Problems on a nanobody and a DAHP synthase ferredoxin-like domain

The target is the DAHP synthase ferredoxin-like domain-containing protein from Flavihumibacter.

Target sequence: MTDYFFYFYAGMETMKFIAVVENKQEIDRIAEALRNMGCTIERILKRTGVISGQSGSRSLRDLAIKGIRSVEPERNVKKL

Starting nanobody, the first parent: QVQLVESGGGLVQAGGSLRLSCAASGFTVSDHDMRWYRQAPGKEREWVAAIRSGDGATYYADSVKGRFTISRDNAKNTVYLQMNSLKPEDTAVYYCNVEVKTDEYNIKNYWGQGTQVTVSA

Predicted starting complex, target first:
């Protein structure tokens, strides 16, 4: 019984990602495409072409859509 | 305090209709893009529909085009999802979402608790 309740909440588990776009002028369009795939957007850096957010239940490989140069997991900044 | 409360879900036979409501407080719905998402158990969260801030342009996922309509009532500060020609595949918890910019770079997402829609064959 309790496991089903946790299952519903855990079904929203996500991975934090950082995506670099190919063309910075298209960043809003790319962010919208990610939203349409079920991602949540938490930061848009227009000058550097970076979008960060959470992938929903999608893998980071799935986020490497047309117009995205790279997608990486958001990591601890302690790494040099 | 931003809050979203979904309602209007329920059990309906295939081919039927439901209208979902998302009552908003702490912000004006016409000032923000508003979105509906859905998630069935064991499946990925899926975007369903959006209504753009200001002009109210509407957008839909391919799976619901022609069957679902997003709208808003600014006087009631509420967003609606009219769902027609419902199919068993539409069975899910439906969530309302708003993005609020907290500064030049950062966005906070708010979600409601969701409303269950169950479509029986």
């Amino acid at each position: 019984m309790t496991d089903y309740f946790f299952y519903f909440y855990a079904g929203m588990e996500t991975m934090k990602f950082i995506a670099v776009v190919e063309n910075k002028q298209e960043i809003d369009r790319i962010a919208e495409a990610l939203r349409n795939m079920g991602c949540t957007i938490e930061r848009i850096l227009k000058r550097t072409g970076v979008i960060s957010g959470q992938s929903g239940s999608r893998s980071l490989r799935d986020l490497a859509i047309k117009g995205i140069r790279s997608v990486e997991p958001e990591r601890n900044v302690k790494k040099l | 305090q931003v809050q979203l409360v979904e309602s209007g879900g329920g059990l309906v036979q295939a081919g039927g209709s439901l209208r979902l409501s998302c009552a908003a407080s702490g912000f004006t719905v016409s000032d923000h893009d508003m979105r509906w998402y859905r998630q069935a158990p064991g499946k990925e969260r899926e975007w369903v529909a959006a209504i753009r801030s200001g002009d109210g342009a509407t957008y839909y996922a391919d799976s619901v085009k022609g069957r679902f309509t997003i709208s808003r009532d600014n006087a009631k500060n509420t967003v609606y999802l009219q769902m027609n020609s419902l199919k068993p595949e539409d069975t899910a918890v439906y969530y309302c979402n708003v993005e609020v910019k907290t500064d030049e770079y950062n966005i906070k997402n708010y979600w409601g608790q969701g409303t269950q829609v169950t479509v029986s064959a």

Every structure and every binding outcome below is a computer prediction, not a measurement. Residues are numbered sequentially along each chain.

1. Assuming the variant with tyrosine 105 to aspartate, in CDR3, were built, would it beat the parent at binding the target?
Result. Most likely, yes; the prediction is a plain improvement, and this variant becomes the parent. Tyr105 pairs backbone to backbone with target Ile44 and rests against target Leu45. Asp105 does both as well, so the contacts do not explain the gain.

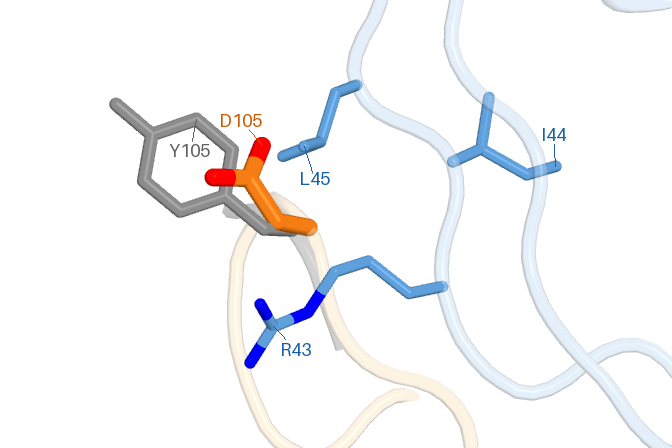
Tyrosine 105 to aspartate, with the old side chain in gray, the new one in orange and target residues Arg43, Ile44 and Leu45 in blue. Here and below, any dashes link polar atoms that lie close in one sampled model; the discussion ignores those that don't recur across predictions.

2. What does the replacement of arginine 35 to aspartate, in CDR1, do to the binder's predicted affinity?
Result. It lowers it, by a large margin, and the parent stays. The binder's Arg35 forms a salt bridge with target Glu32, although it also sits near the like charge of target Arg35. With Asp35 the model finds no binding arrangement it can trust. A likely reason is that aspartate puts a negative charge where Glu32 already supplies one.

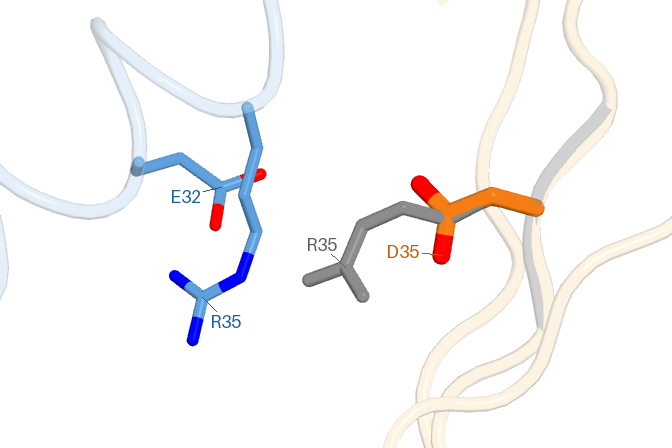
Arginine 35 to aspartate, laid onto the earlier design's pose, with target residues Glu32 and Arg35.

3. Would asparagine 106 to tyrosine together with asparagine 109 to leucine, both in CDR3, be a gain or a loss for binding?
Result. A loss, and a large one by prediction; the parent stays. Asn106 hydrogen-bonds to target Arg43. Asn109 touches target Thr40 and hydrogen-bonds to the backbone of target Ile41. No reliable pose emerges for the pair. Leucine cannot make a side-chain hydrogen bond, which may contribute, but the two replacements are not separated.

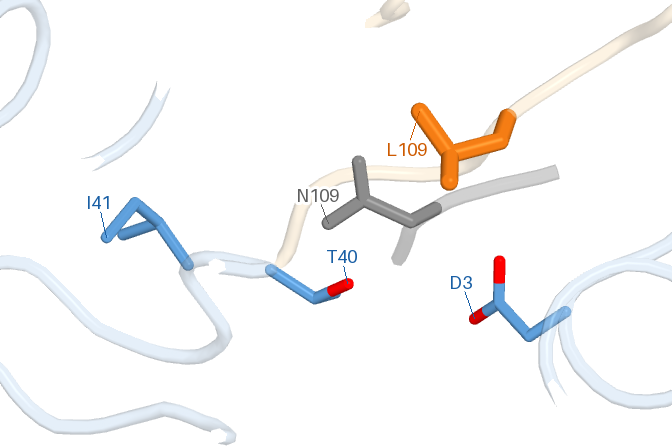
Asparagine 109 to leucine, with target residues Asp3, Thr40 and Ile41.

4. Is isoleucine 107 to asparagine, in CDR3, harmful or helpful to the complex?
Result. Harmful; the predicted loss is large, and the parent is kept. Ile107 lies against target Ile41, Glu42 and Ile44, and its backbone pairs with that of Glu42. The asparagine variant gives no dependable bound structure. Probably a polar side chain is a poor substitute for a greasy one beside two isoleucines.

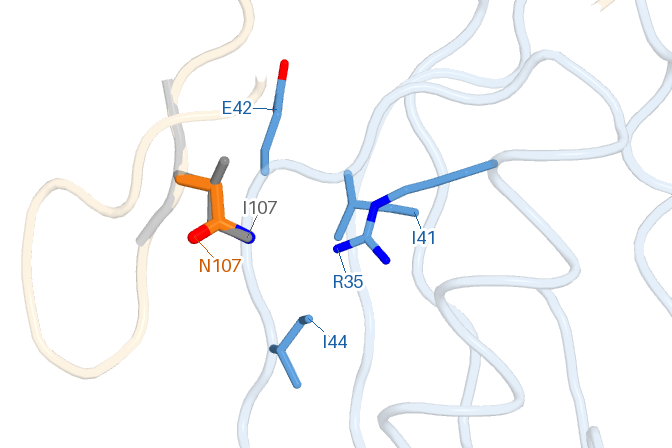
Isoleucine 107 to asparagine, with target residues Arg35, Ile41, Glu42 and Ile44.

5. Assuming isoleucine 107 to phenylalanine and asparagine 109 to histidine, both in CDR3, were built together, would the variant beat the parent?
Result. Most likely, yes; it is predicted plainly better and becomes the parent. Phe107 keeps the contacts of Ile107 with Ile41, Glu42 and Ile44, and His109 keeps those of Asn109 with Thr40 and the Ile41 backbone. The pose shifts: the binder's Arg52 gains a salt bridge with target Glu32 and Trp111 now touches Thr40, while Tyr37 loses its hydrogen bond to the backbone of target Arg35. The new salt bridge may help, but credit cannot be divided between the replacements.

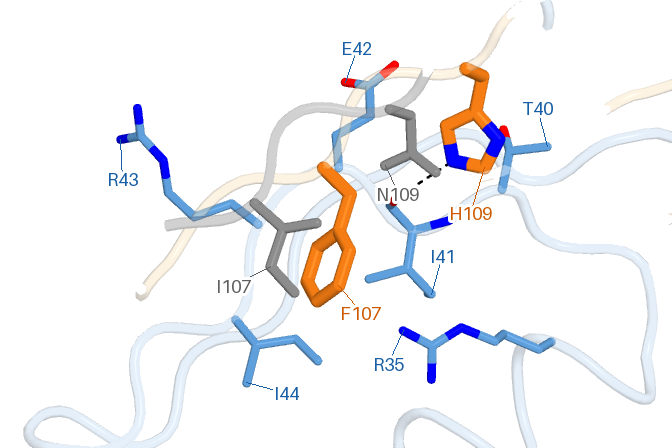
Isoleucine 107 to phenylalanine and asparagine 109 to histidine, with target residues Arg35, Thr40, Ile41, Glu42, Arg43 and Ile44.

6. What does arginine 52 to aspartate, in CDR2, do to the binder's predicted affinity?
Result. It lowers it sharply, so the parent stays. Arg52 holds target Glu32 by a salt bridge. Once it is aspartate, the model can no longer place the binder with confidence. The reversed charge, now matching that of Glu32, is the probable cause.

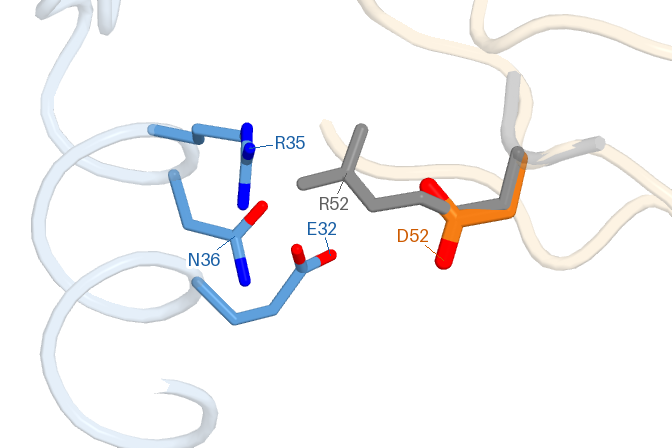
Arginine 52 to aspartate, laid onto the earlier design's pose, with target residues Glu32, Arg35 and Asn36.

7. Would arginine 35 to tyrosine, in CDR1, with phenylalanine 107 to methionine, in CDR3, be a gain or a loss for binding?
Result. A loss, predicted to be large; the parent stays. In this parent the binder's Arg35 lies against target Arg35, a like charge, while Phe107 covers Ile41, Glu42 and Ile44. The variant yields no trustworthy pose, so there are no new contacts to read, and nothing shows which replacement matters more.

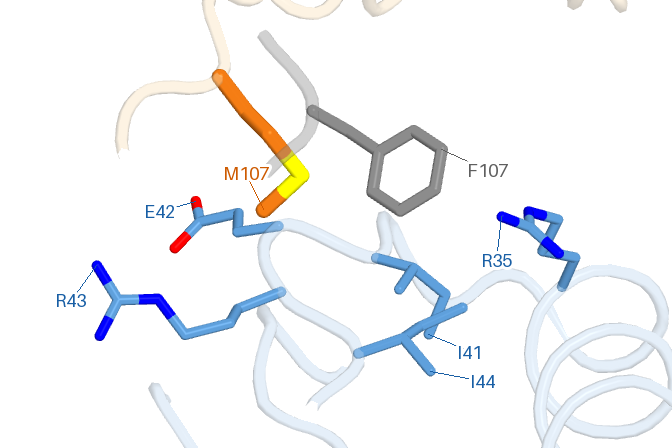
Phenylalanine 107 to methionine, laid onto the earlier design's pose, with target residues Arg35, Ile41, Glu42, Arg43 and Ile44.

8. Is the pair aspartate 105 to glutamate and phenylalanine 107 to alanine, both in CDR3, harmful or helpful to the complex?
Result. Harmful, with a large predicted drop; the parent stays. Asp105 pairs with the backbone of Ile44 and touches Leu45; Phe107 fills the space by Ile41, Glu42 and Ile44. The model reaches no firm pose for the variant. Alanine is much smaller than phenylalanine, so lost contact area is a reasonable suspect, though glutamate's share is unknown.

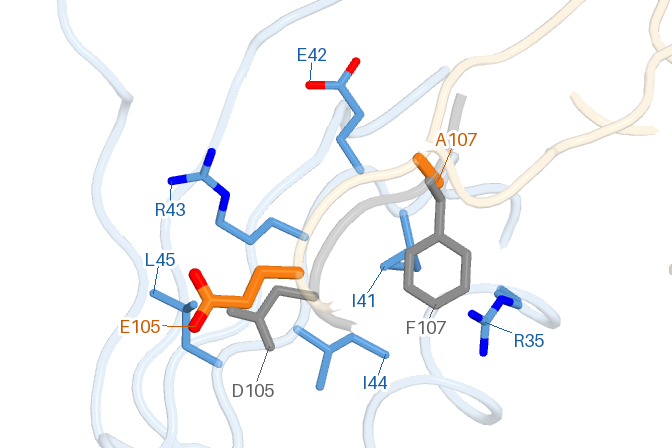
Aspartate 105 to glutamate and phenylalanine 107 to alanine, laid onto the earlier design's pose, with target residues Arg35, Ile41, Glu42, Arg43, Ile44 and Leu45.

9. Assuming glutamate 99 to glycine and tyrosine 110 to phenylalanine, both in CDR3, were built together, would the variant beat the parent?
Result. Probably not; it is predicted to fall far short, and the parent stays. Glu99 forms a salt bridge with target Arg35, whereas Tyr110 has no steady contact with the target. The variant's binding mode is left unresolved. Losing the charge at 99 is the likelier culprit, since glycine has no side chain to offer Arg35, but the pair was not split.

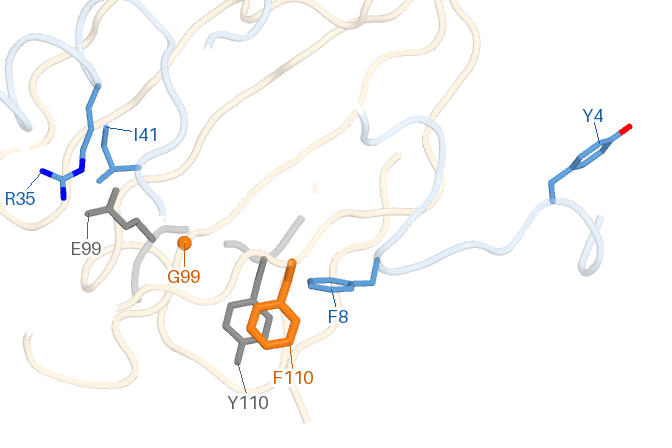
Glutamate 99 to glycine and tyrosine 110 to phenylalanine, with target residues Tyr4, Phe8, Arg35 and Ile41.

10. What does aspartate 33 to arginine, in CDR1, do to the binder's predicted affinity?
Result. It raises it, plainly, and the variant becomes the parent. Asp33 sits close to the like charge of target Glu32; Arg33 forms a salt bridge with it instead, and also lies against target Arg35. The binder's Arg35 gains hydrogen bonds to the backbone of target Arg35 and Cys39, and Tyr37 gains one to the backbone of Gly38. Arg52 loses its salt bridge with Glu32. Replacing repulsion with attraction at Glu32 probably accounts for much of the gain.

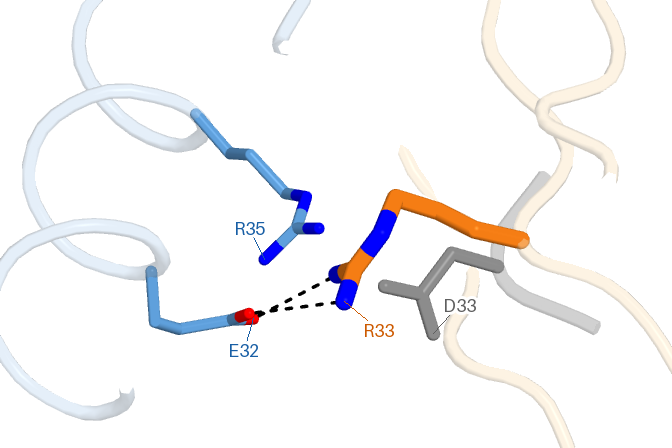
Aspartate 33 to arginine, with target residues Glu32 and Arg35.

11. Would arginine 33 to aspartate, in CDR1, with phenylalanine 107 to isoleucine, in CDR3, be a gain or a loss for binding?
Result. A loss, and a large one by prediction; the parent stays. Asp33 has no steady target contact, and the hydrogen bonds of the binder's Arg35 and Tyr37 seen in problem 10 disappear. Ile107 keeps the contacts of Phe107. Loss of the positive charge at 33 fits the result, though isoleucine's part is not isolated.

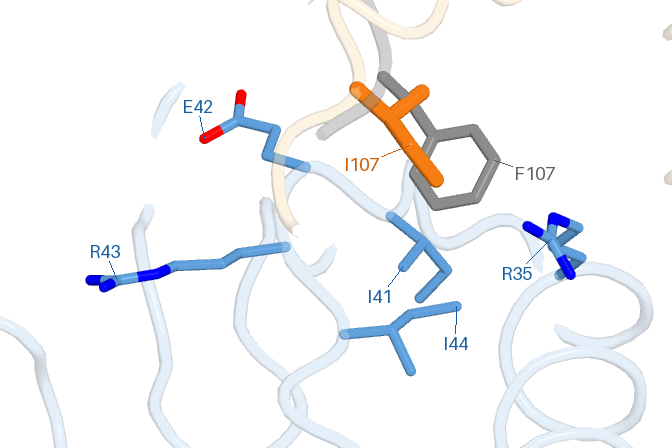
Phenylalanine 107 to isoleucine, with target residues Arg35, Ile41, Glu42, Arg43 and Ile44.

12. Is the pair arginine 52 to threonine, in CDR2, and phenylalanine 107 to valine, in CDR3, harmful or helpful to the complex?
Result. Harmful, by a wide predicted margin; the parent stays. Arg52 makes only slight contact with Glu32 in this parent, while Phe107 still covers Ile41, Glu42 and Ile44. The variant has no convincing pose. Valine's smaller side chain may fill that site less well, but threonine could also contribute.

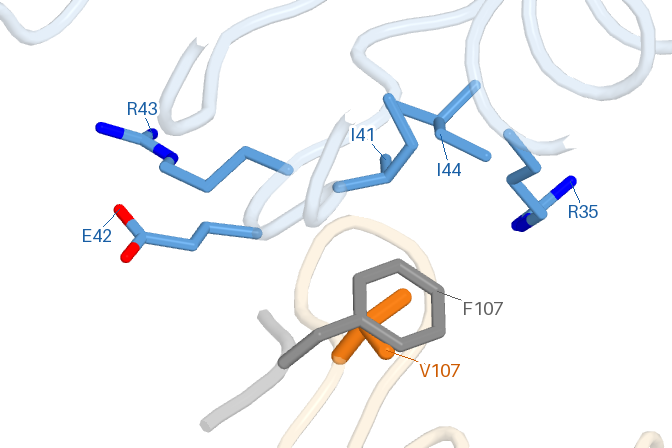
Phenylalanine 107 to valine, with target residues Arg35, Ile41, Glu42, Arg43 and Ile44.

13. Assuming arginine 35 to lysine, in CDR1, and phenylalanine 107 to asparagine, in CDR3, were built together, would the variant beat the parent?
Result. Probably not; the predicted shortfall is large, and the parent stays. The binder's Arg35 hydrogen-bonds to the backbone of target Arg35 and Cys39, and Phe107 sits against the two isoleucines. No pose can be relied on for the variant. Asparagine's polarity is a likely problem, as in problem 4; lysine's effect remains open.

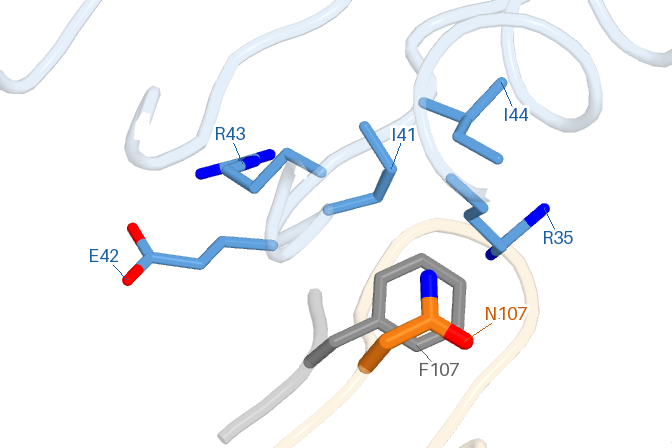
Phenylalanine 107 to asparagine, with target residues Arg35, Ile41, Glu42, Arg43 and Ile44.

14. What does tyrosine 59 to leucine, in CDR2, with phenylalanine 107 to tryptophan, in CDR3, do to the binder's predicted affinity?
Result. It lowers it greatly, and the parent stays. Leu59 still touches target Asn36, as Tyr59 does. Trp107 keeps its backbone pairing with Glu42 and its contact with Ile44, but loses Ile41. Elsewhere, Tyr37 leaves Thr40, Trp47 leaves Asn36, and Arg45 loses a hydrogen bond to the Met12 backbone. Tryptophan may simply be too large for the site.

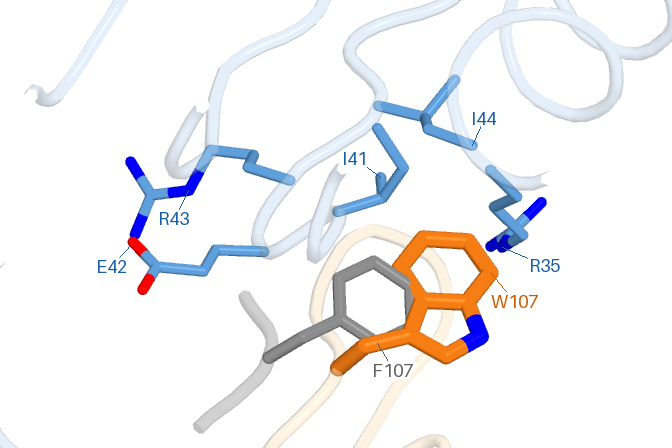
Phenylalanine 107 to tryptophan, with target residues Arg35, Ile41, Glu42, Arg43 and Ile44.

15. Would arginine 33 to tyrosine, in CDR1, be a gain or a loss for binding?
Result. A loss, plain rather than large in the prediction; the parent stays. Tyr33 hydrogen-bonds to target Glu32 and Asn36 and touches Arg35, and Arg52 regains its salt bridge with Glu32. However, the binder's Arg35 loses its hydrogen bond to the backbone of target Arg35. Tyrosine carries no positive charge to answer Glu32, which may be why its new contacts do not compensate.

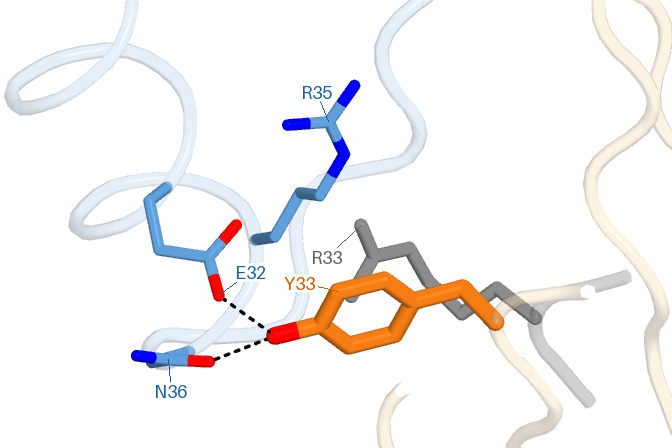
Arginine 33 to tyrosine, with target residues Glu32, Arg35 and Asn36.

16. Is the pair arginine 33 to lysine, in CDR1, and tyrosine 59 to phenylalanine, in CDR2, harmful or helpful to the complex?
Result. Harmful, with a large predicted loss; the parent stays. Lys33 keeps the salt bridge with Glu32 but not the contact with target Arg35, and Phe59 only grazes Asn36. The hydrogen bonds from the binder's Arg35 and Tyr37 to the target backbone also go. Charge alone therefore seems insufficient at 33, though the pair is not separated.

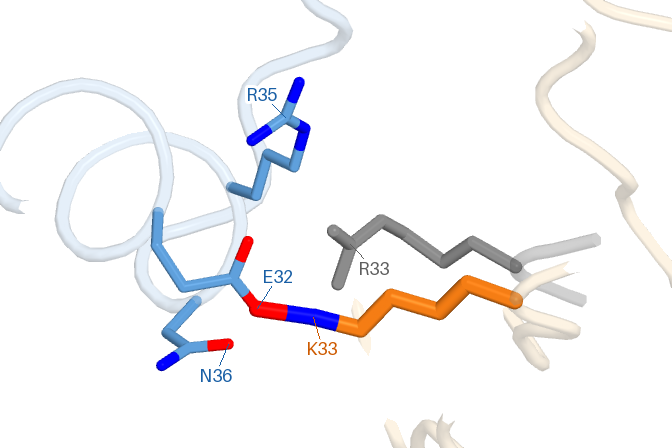
Arginine 33 to lysine, with target residues Glu32, Arg35 and Asn36.

17. Assuming glutamate 99 to glutamine and phenylalanine 107 to methionine, both in CDR3, were built together, would the variant beat the parent?
Result. Probably not; it is predicted to be far weaker, and the parent stays. Glu99 has a salt bridge with target Arg35, and Phe107 has its usual contacts with Ile41, Glu42 and Ile44. The model cannot settle the variant's pose. Glutamine is close to glutamate in size but uncharged, so the lost salt bridge is a plausible cause, alongside methionine.

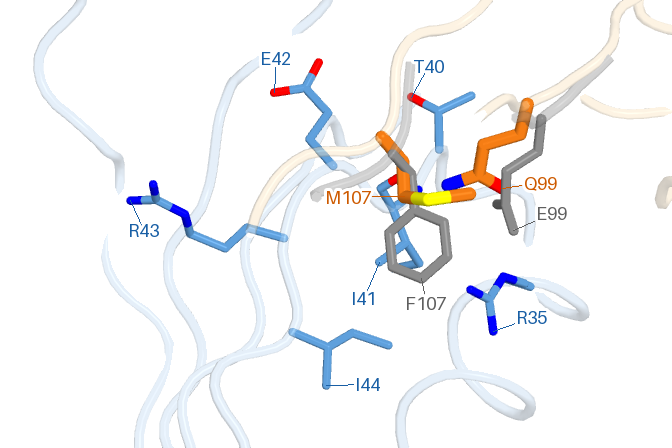
Glutamate 99 to glutamine and phenylalanine 107 to methionine, laid onto the earlier design's pose, with target residues Arg35, Thr40, Ile41, Glu42, Arg43 and Ile44.

18. What does arginine 35 to asparagine, in CDR1, with tyrosine 59 to phenylalanine, in CDR2, do to the binder's predicted affinity?
Result. It raises it, plainly, and the variant becomes the parent. Asn35 has no steady target contact, so the hydrogen bonds of the binder's Arg35 are given up. In exchange, Arg33 gains hydrogen bonds to Asn36 and to the backbone of target Arg35, and Arg52 regains its salt bridge with Glu32. Phe59 still touches Asn36. A smaller, neutral residue at 35 may ease crowding among positive charges, but the two replacements are not separated.

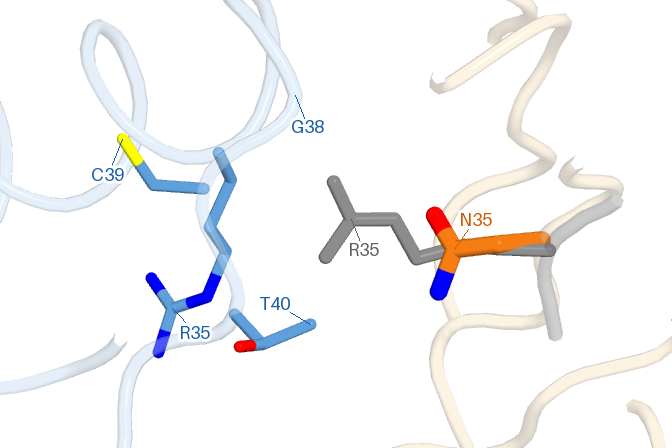
Arginine 35 to asparagine, with target residues Arg35, Gly38, Cys39 and Thr40.

The last variant is the best design overall, predicted to bind far better than the starting nanobody. It carries Arg33, Asn35, Phe59, Asp105, Phe107 and His109.

Final sequence: QVQLVESGGGLVQAGGSLRLSCAASGFTVSDHRMNWYRQAPGKEREWVAAIRSGDGATFYADSVKGRFTISRDNAKNTVYLQMNSLKPEDTAVYYCNVEVKTDEDNFKHYWGQGTQVTVSA

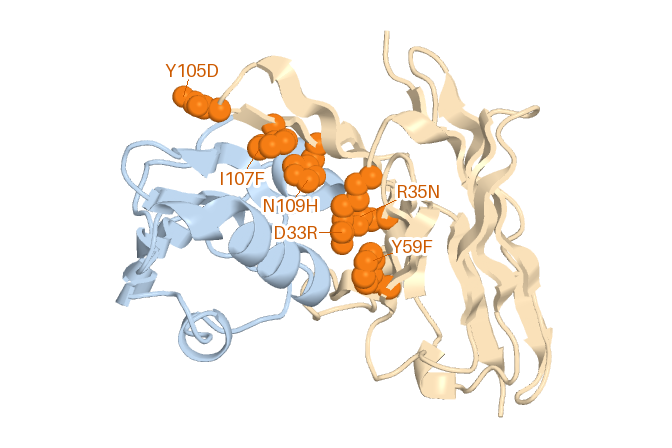
The whole final complex, with the target in pale blue, the binder in pale orange and the side chains that differ from the start as orange spheres.

What does this target want from a binder? The predictions favor positive charge facing target Glu32: arginine at 33, where aspartate, tyrosine and lysine all do worse (lysine only tested in a pair), and arginine at 52, where aspartate fails alone. They favor glutamate at 99 to meet target Arg35; both substitutes fail, though each in a pair.

At 107, beside Ile41 and Ile44, they favor a large greasy side chain. Phenylalanine serves best so far, although it arrived with His109. Asparagine fails there alone, and alanine, valine, methionine, isoleucine and tryptophan all appear in losing pairs. At 109, histidine or asparagine can hold the Ile41 backbone, while leucine looks doubtful. At 105, aspartate is favored over tyrosine for reasons the contacts do not show.

Position 35 depends on its neighbors: asparagine wins beside Arg33, in company with Phe59, while aspartate fails alone in the starting context, and tyrosine and lysine fail in pairs. Phe59 itself appears in both a losing and a winning pair, so its own value is open. Above all, the predictions advise against negative charge near Glu32 and polar side chains against the two isoleucines.